# Reading a minibinder's interface with an orphan protein

The binder covers a patch of the target formed by helices and a neighboring proline-containing loop, where nonpolar side chains lie among charged ones. The target is an orphan protein, or possibly one domain of it, and the binder is a 77-residue miniprotein that meets it with its first and third helices.

Target sequence: MELNELSIKLASFETEGANFESFLIANPGEQDVLQVIVDENDELPIFVTQTQEQLLCISYLFDEDEVKPELRNELNETLLRLNVPIPLSAFAKIDNKYAIFGALSVNSSLDDITHELVTLADNAIDALEAVTMYLND

Starting binder: SNLTDREKGILALVKMFHARGKSLVSGESEDDLEEFFSRQLEELMAREDLSFQEIFDELERAWFDFMKNEYGIDFNQ

Predicted structure:
């Protein structure tokens, strides 16, 4: 499913307790990105990209320099451990940012994609709450 | 109205394990999960003697035991 088609379908999709707003970000010479806002939470947008193999959904949580330096190793260990219990999402570092992400087959249904997006949005909120103690004031 | 950073962490940790549990069961089993996690949340919030990593260890252990005892699912290897 092309990102523009996904954007159109998200605008008309309704599930209990979820709505979507999306914006296609198209840059010349670069891969398109779909920015998705779930339930008006524009503080934690999800960025969807597409490769030949997958849809990659990414929400950026905080910069590395927001982490208390003396607690960084403990934070990293905690995030690695959280990858097992957390459903449909995993933590990563991308450049200098901590992120939570999910990956889907490019053949995923709209139902699968919307479920991933809602789950990732909820997990991002929970992740920030779980690791607040590791972050600078 | 404001939880401490520690309390936020414990709540979020419990929510993540609860969400994982709901992905593995359905129907009336979800009521058992909700009761289990509600009790875990209350008990862990009261354990001011534990570090966050010790809270994680306690919850993870209790979760593995619960899944094994209730559903025969053994995550230990």

Every structure and every effect on binding described here is computed, not measured. Each design makes substitutions in the binder and is compared with the reference, the best design up to that point.

## F52Y

F52, in the binder's third helix, rests against the target's M133. Is the F52Y variant predicted to bind more tightly than the starting design?

Yes, more tightly, and it becomes the reference. Y52 keeps the M133 contact, adds one with the target's Y134 and hydrogen-bonds to the backbone of A130. Tyrosine probably suits this spot because it combines a broad ring with a hydroxyl that finds a partner. The gain comes even though binder Q53 loses hydrogen bonds to the target's T78 and R81.

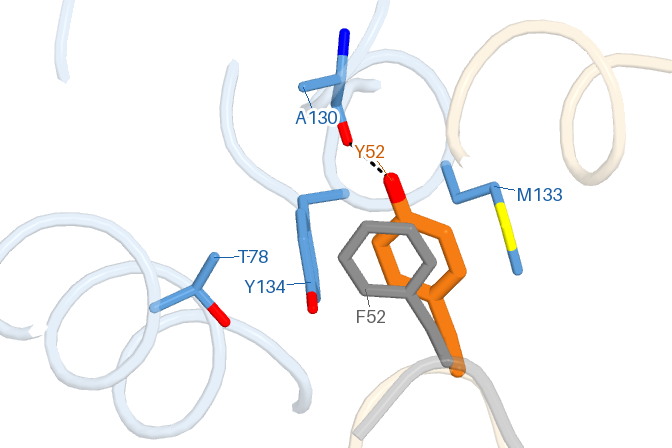
F52Y near target T78, A130, M133 and Y134, with the old side chain gray, the new one orange and target residues blue. These views use one predicted model apiece and draw its polar contacts as dashes; the description keeps to bonds found in a majority of the models.

## Y52M and D57Y

Binder Y52 engages the target's A130, M133 and Y134, while D57, further along the helix, forms a salt bridge with target R81. Is pairing Y52M with D57Y harmful or helpful?

Very harmful, by prediction, so the reference stays. M52 retains only the M133 contact, and Y57 leans on R81 without a charge to pair with it. Either loss could matter, and this design cannot separate them.

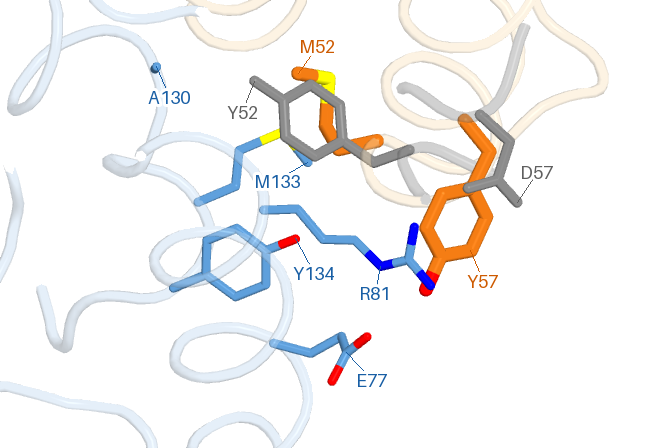
Y52M and D57Y near target E77, R81, A130, M133 and Y134.

## M16I

M16, in the binder's first helix, touches the target's L82, I86, D126 and A127. If we swap in M16I, does the binder hold on any differently?

Yes, it is predicted to hold on better, and M16I is carried forward. I16 gives up A127 but picks up P85, keeping the rest. A stiffer, branched side chain may fit this largely nonpolar site more snugly than flexible methionine does.

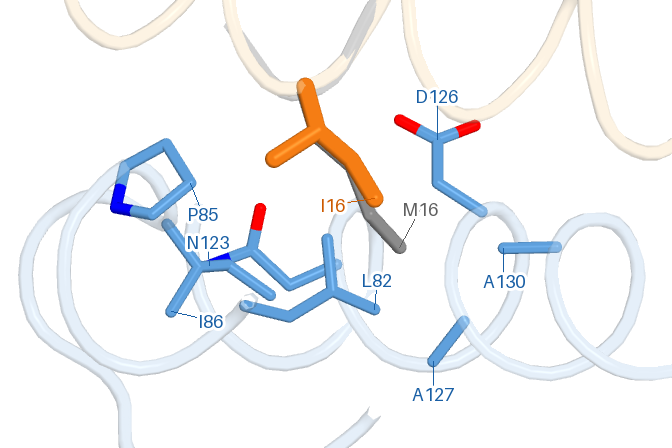
M16I near target L82, P85, I86, N123, D126, A127 and A130.

## F17L

Next door, binder F17 lies against P85 in the target's loop. Does F17L bind more tightly than the reference?

No, less tightly in the model, and it is dropped. L17 still reaches P85, so the difference probably lies in the quality of the contact. A flat aromatic face stacks well on a proline ring, and leucine cannot offer one.

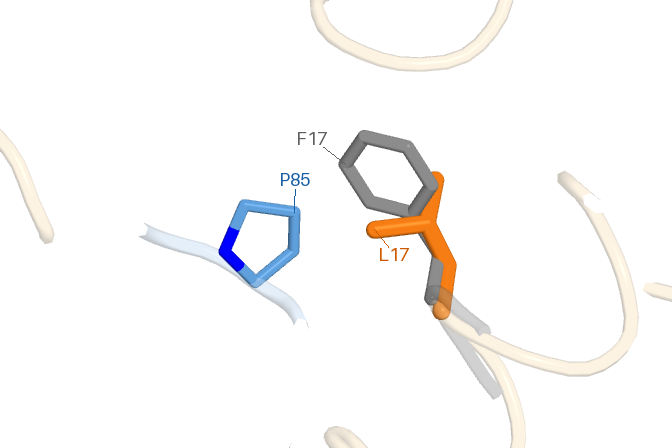
F17L beside target P85.

## A19L

Binder A19, also in the first helix, touches P87 of the same target loop. Is A19L harmful or helpful?

It is computed to be very harmful and is discarded. The variant cannot be placed reliably on the target, so there are no new contacts to read. Alanine may already fill the available room, leaving leucine to crowd the loop.

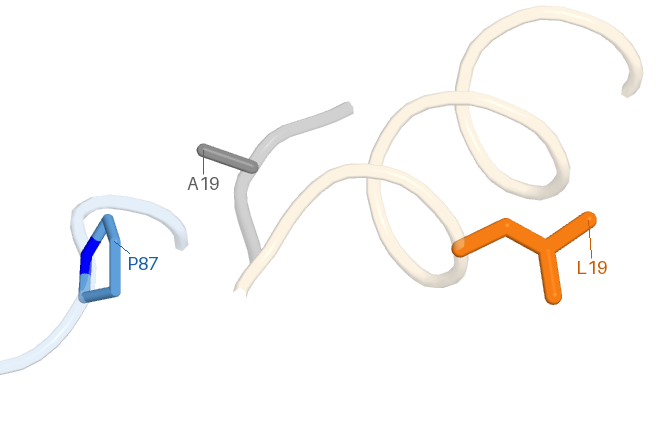
A19L, laid onto the earlier design's pose, beside target P87.

## R20M and D57Y

Binder R20 sits against the target's P85, and binder D57 pairs with its R81. With R20M and D57Y swapped in, does the hold change?

Not really; the predicted hold is about the same, and the reference stays. M20 keeps the P85 contact, while Y57 again trades the salt bridge for simple contact with R81. Unless the substitutions offset each other, that bridge is dispensable, which hints that Y52M caused the earlier pair's decline.

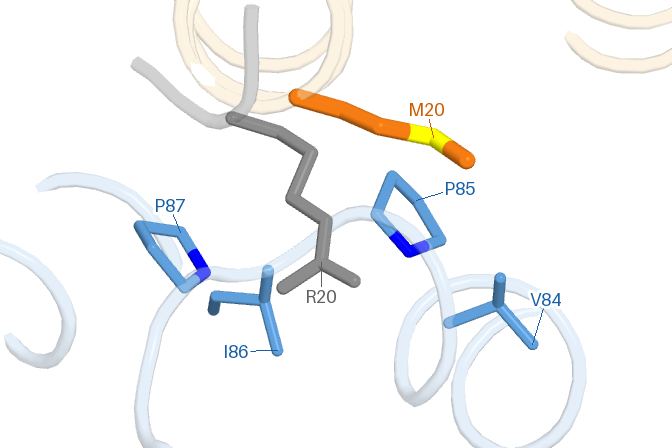
R20M near target V84, P85, I86 and P87.

## L13A

L13, in the binder's first helix, only grazes the target's L82 and A130. Is L13A expected to bind more tightly?

No, far less tightly, so leucine stays. A13 merely brushes A130, and such a small change in contacts does not explain the drop. Leucine may fill space between the binder's helices and the target, supporting the residues around it.

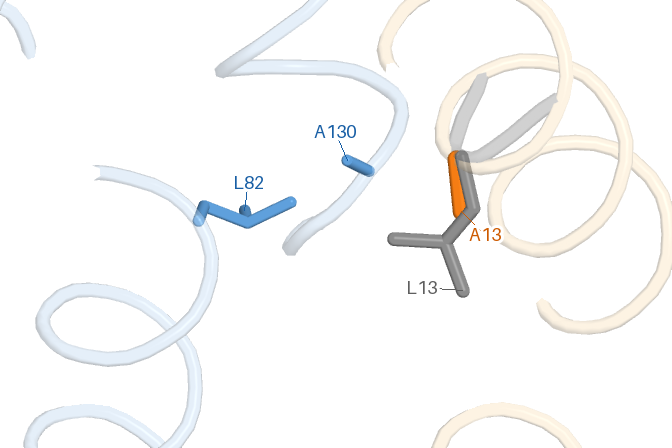
L13A near target L82 and A130.

## Y52H

Binder Y52 hydrogen-bonds to the backbone of target A130 and nestles against M133 and Y134. Is Y52H harmful or helpful?

Strongly harmful, the prediction says, and it is set aside. H52 keeps all those contacts, so they do not account for the result, though binder D5 loses target M133 and binder Q53 loses its bond to Y134. Histidine's smaller, more polar ring may cover this nonpolar spot poorly.

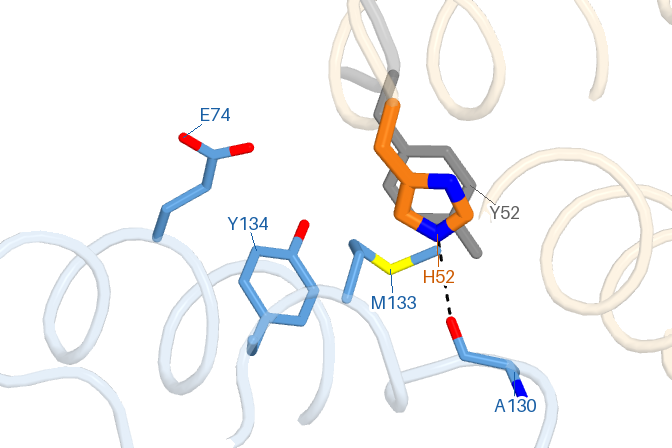
Y52H near target E74, A130, M133 and Y134.

## Q53M

Q53, in the binder's third helix, touches the target's E74 and hydrogen-bonds to T78, R81 and Y134. Does swapping in Q53M alter the hold?

Not really; the modelled hold is much as before, and glutamine is kept. M53 lies against E74 and R81 without those hydrogen bonds. They may be worth little overall, since polar groups give up bonds to water in order to form them.

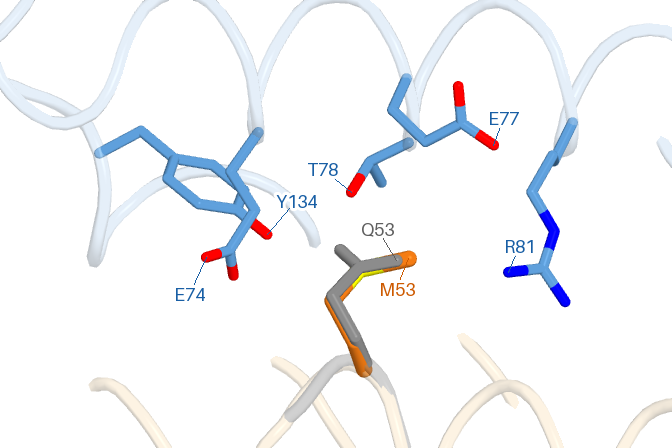
Q53M near target E74, E77, T78, R81 and Y134.

## Y52S

The ring of binder Y52 meets the target's M133 and Y134, and the residue bonds to the A130 backbone. Does Y52S bind more tightly?

No, it is predicted to bind far less tightly, and tyrosine remains. S52 touches only Y134. Serine has a hydroxyl but apparently lacks the reach and bulk to use it here. Taken with phenylalanine and histidine, this suggests that the site favors a large ring and a hydrogen bond together.

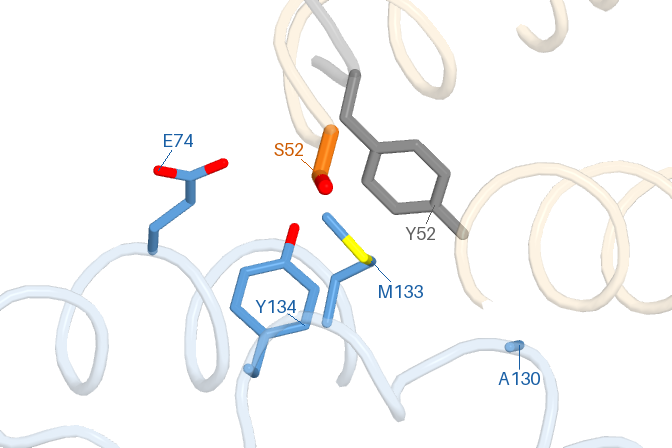
Y52S near target E74, A130, M133 and Y134.

## A12G

A12, in the binder's first helix, presses against the target's E129 and A130. Is A12G harmful or helpful?

Helpful, according to the model, and it joins the reference. G12 only skims D126, E129 and A130, but its binder neighbors gain: K8 touches target T132, G9 makes a backbone-to-backbone hydrogen bond with E129, and K15 forms a salt bridge with E129. Glycine usually destabilizes a helix, yet losing the methyl group here probably lets this one settle closer to the target.

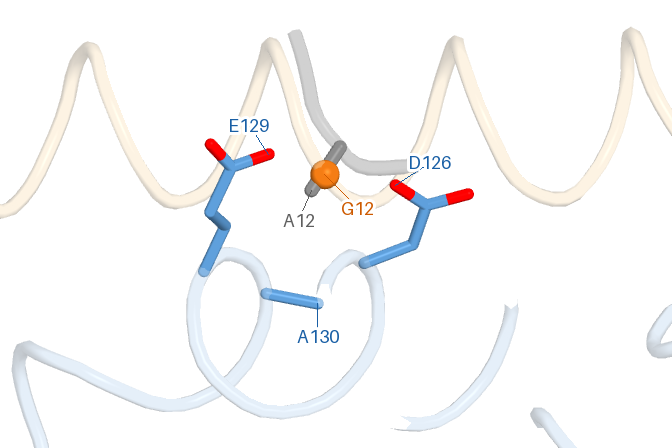
A12G near target D126, E129 and A130.

## Q53L

In the current reference, binder Q53 hydrogen-bonds to the target's T78 and R81. If we swap in Q53L, does the binder hold on differently?

Not really; the computed hold is about the same, so the reference is unchanged. L53 rests on target E74 and loses both bonds. As with methionine, nonpolar contact seems to serve about as well.

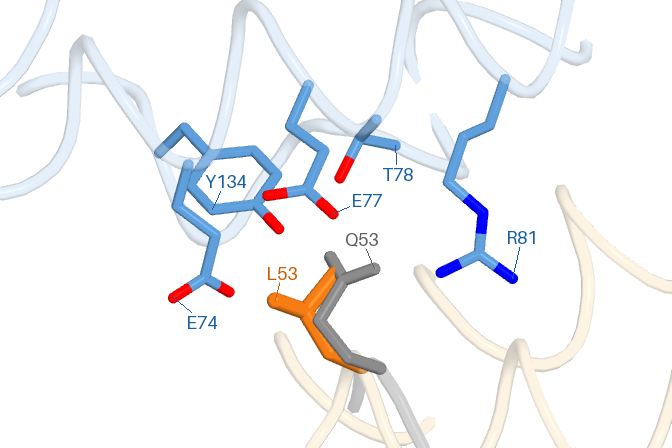
Q53L near target E74, E77, T78, R81 and Y134.

## G9I

Binder G9, in the first helix, shares a backbone hydrogen bond with target E129. Does G9I bind more tightly than the reference?

No, far less tightly by prediction, and glycine stays. The model finds no dependable arrangement for the complex. Where backbones approach this closely, a branched side chain probably has nowhere to go.

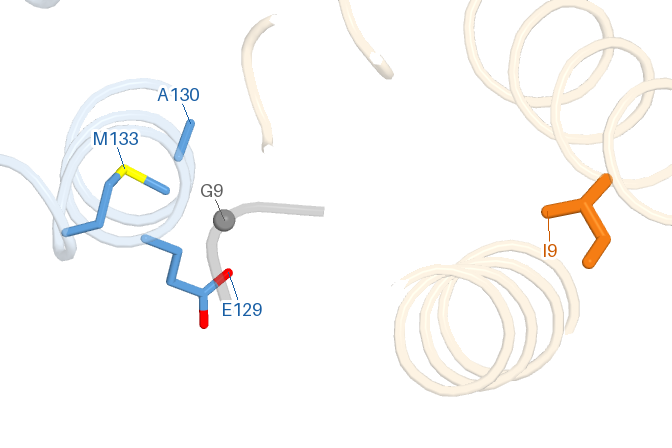
G9I, laid onto the earlier design's pose, near target E129, A130 and M133.

## D5P

D5, near the start of the binder's first helix, touches the target's T132 and M133. Is D5P harmful or helpful?

Neither, in the prediction, and it is not adopted. P5 keeps M133 and lets go of T132. Proline is often tolerated in a helix's first turn, and this peripheral contact seems to matter little.

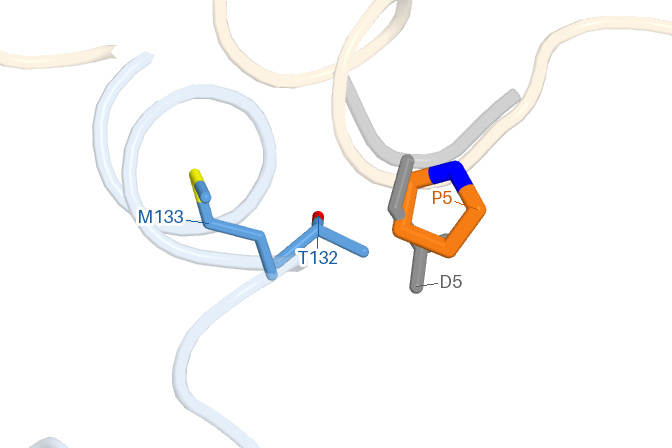
D5P near target T132 and M133.

## F56I

F56, in the binder's third helix, lies against the target's R81 and L82. Does the hold change with F56I?

Not really; it is expected to be much the same, and phenylalanine remains. I56 touches T78 and R81 instead. Binder I16 also loses target L82, but binder L13 gains contact with L82 and A130, so the nonpolar neighbors may be rearranging to compensate.

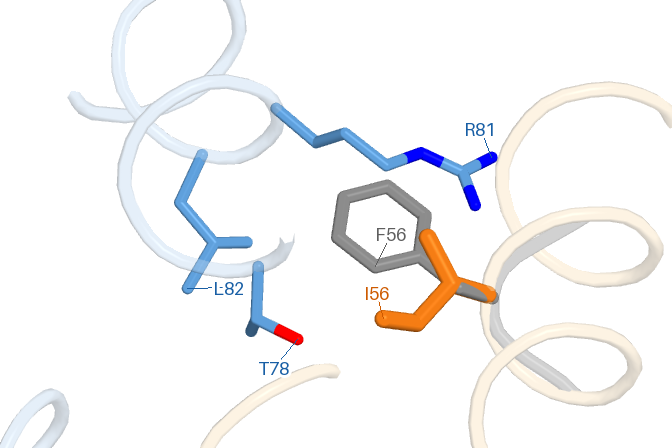
F56I near target T78, R81 and L82.

## R20Q and S23M

In this reference, binder R20 hydrogen-bonds to the backbone of target V84, P85 and I86 and lies against P85 and P87. Binder S23, about a helical turn along, just brushes P87. Does the variant with R20Q and S23M bind more tightly?

Yes, it is predicted to bind more tightly, and both substitutions are carried forward. Q20 keeps only the P85 contact, while M23 spreads across the target's P87, L88 and T119. The added nonpolar coverage plausibly outweighs the lost hydrogen bonds, but neither substitution is tested alone, so the gain belongs to the pair.

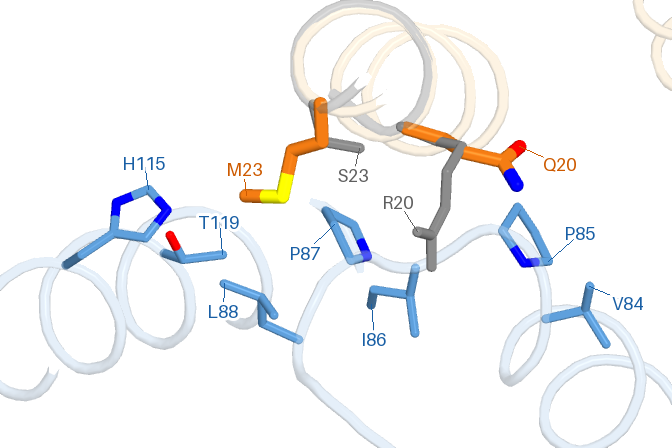
R20Q and S23M near target V84, P85, I86, P87, L88, H115 and T119.

## S38G and Q53L

S38, in the binder's second helix, has no lasting contact with the target. Binder Q53 now hydrogen-bonds to target E74, T78, R81 and Y134. Is combining S38G with Q53L harmful or helpful?

Neither, as modelled, and the reference stands. G38 likewise makes no lasting contact, and L53 simply rests on E74. Once again, glutamine's hydrogen bonds appear replaceable.

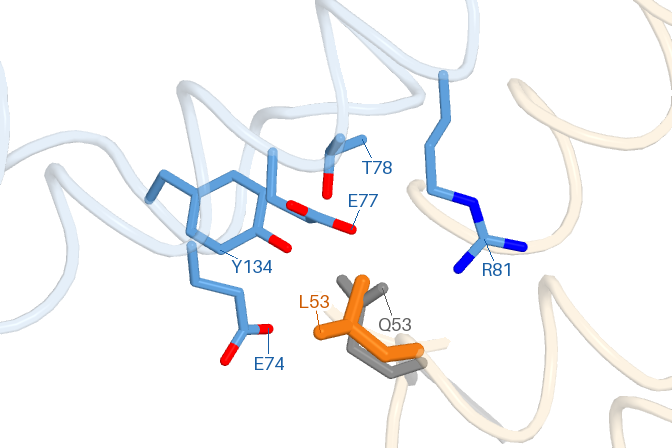
Q53L near target E74, E77, T78, R81 and Y134.

## The resulting binder

The best design carries A12G, M16I, R20Q, S23M and F52Y. It is predicted to bind far better than the starting design, and its interface is modelled with confidence.

Final binder: SNLTDREKGILGLVKIFHAQGKMLVSGESEDDLEEFFSRQLEELMAREDLSYQEIFDELERAWFDFMKNEYGIDFNQ

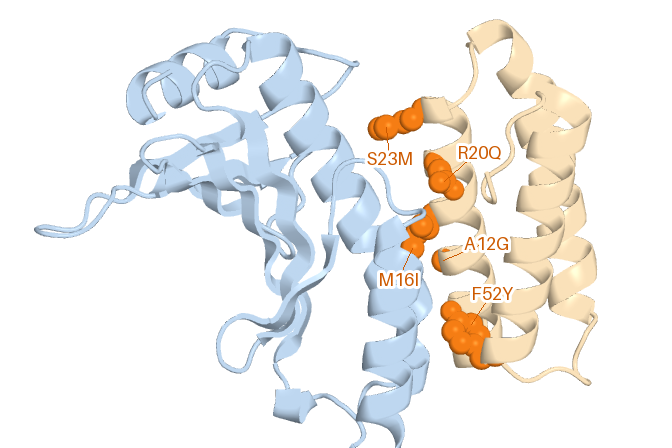
The final complex, with the target pale blue, the binder pale orange and side chains that differ from the start as orange spheres.

## What this target wants from a binder

The predictions favor a first helix that lies close to the target, with glycine at binder positions 9 and 12 near target E129 and alanine at 19 against P87. Its larger nonpolar residues matter too: leucine at 13, isoleucine at 16 among target L82, P85 and I86, and phenylalanine at 17 on P85. Methionine at 23, together with glutamine at 20, extends coverage to target L88 and T119.

On the third helix, they favor tyrosine at 52, covering target M133 and Y134 while bonding to the A130 backbone. Binder positions 5, 53 and 56 accept the alternatives tried, and the salt bridge from 57 to target R81 may be optional.

The changes predicted to be most worth avoiding are added bulk at 9 or 19, trimming 13 to alanine, and a smaller side chain at 52. Giving up the aromatic ring at 17 carries a lesser predicted cost.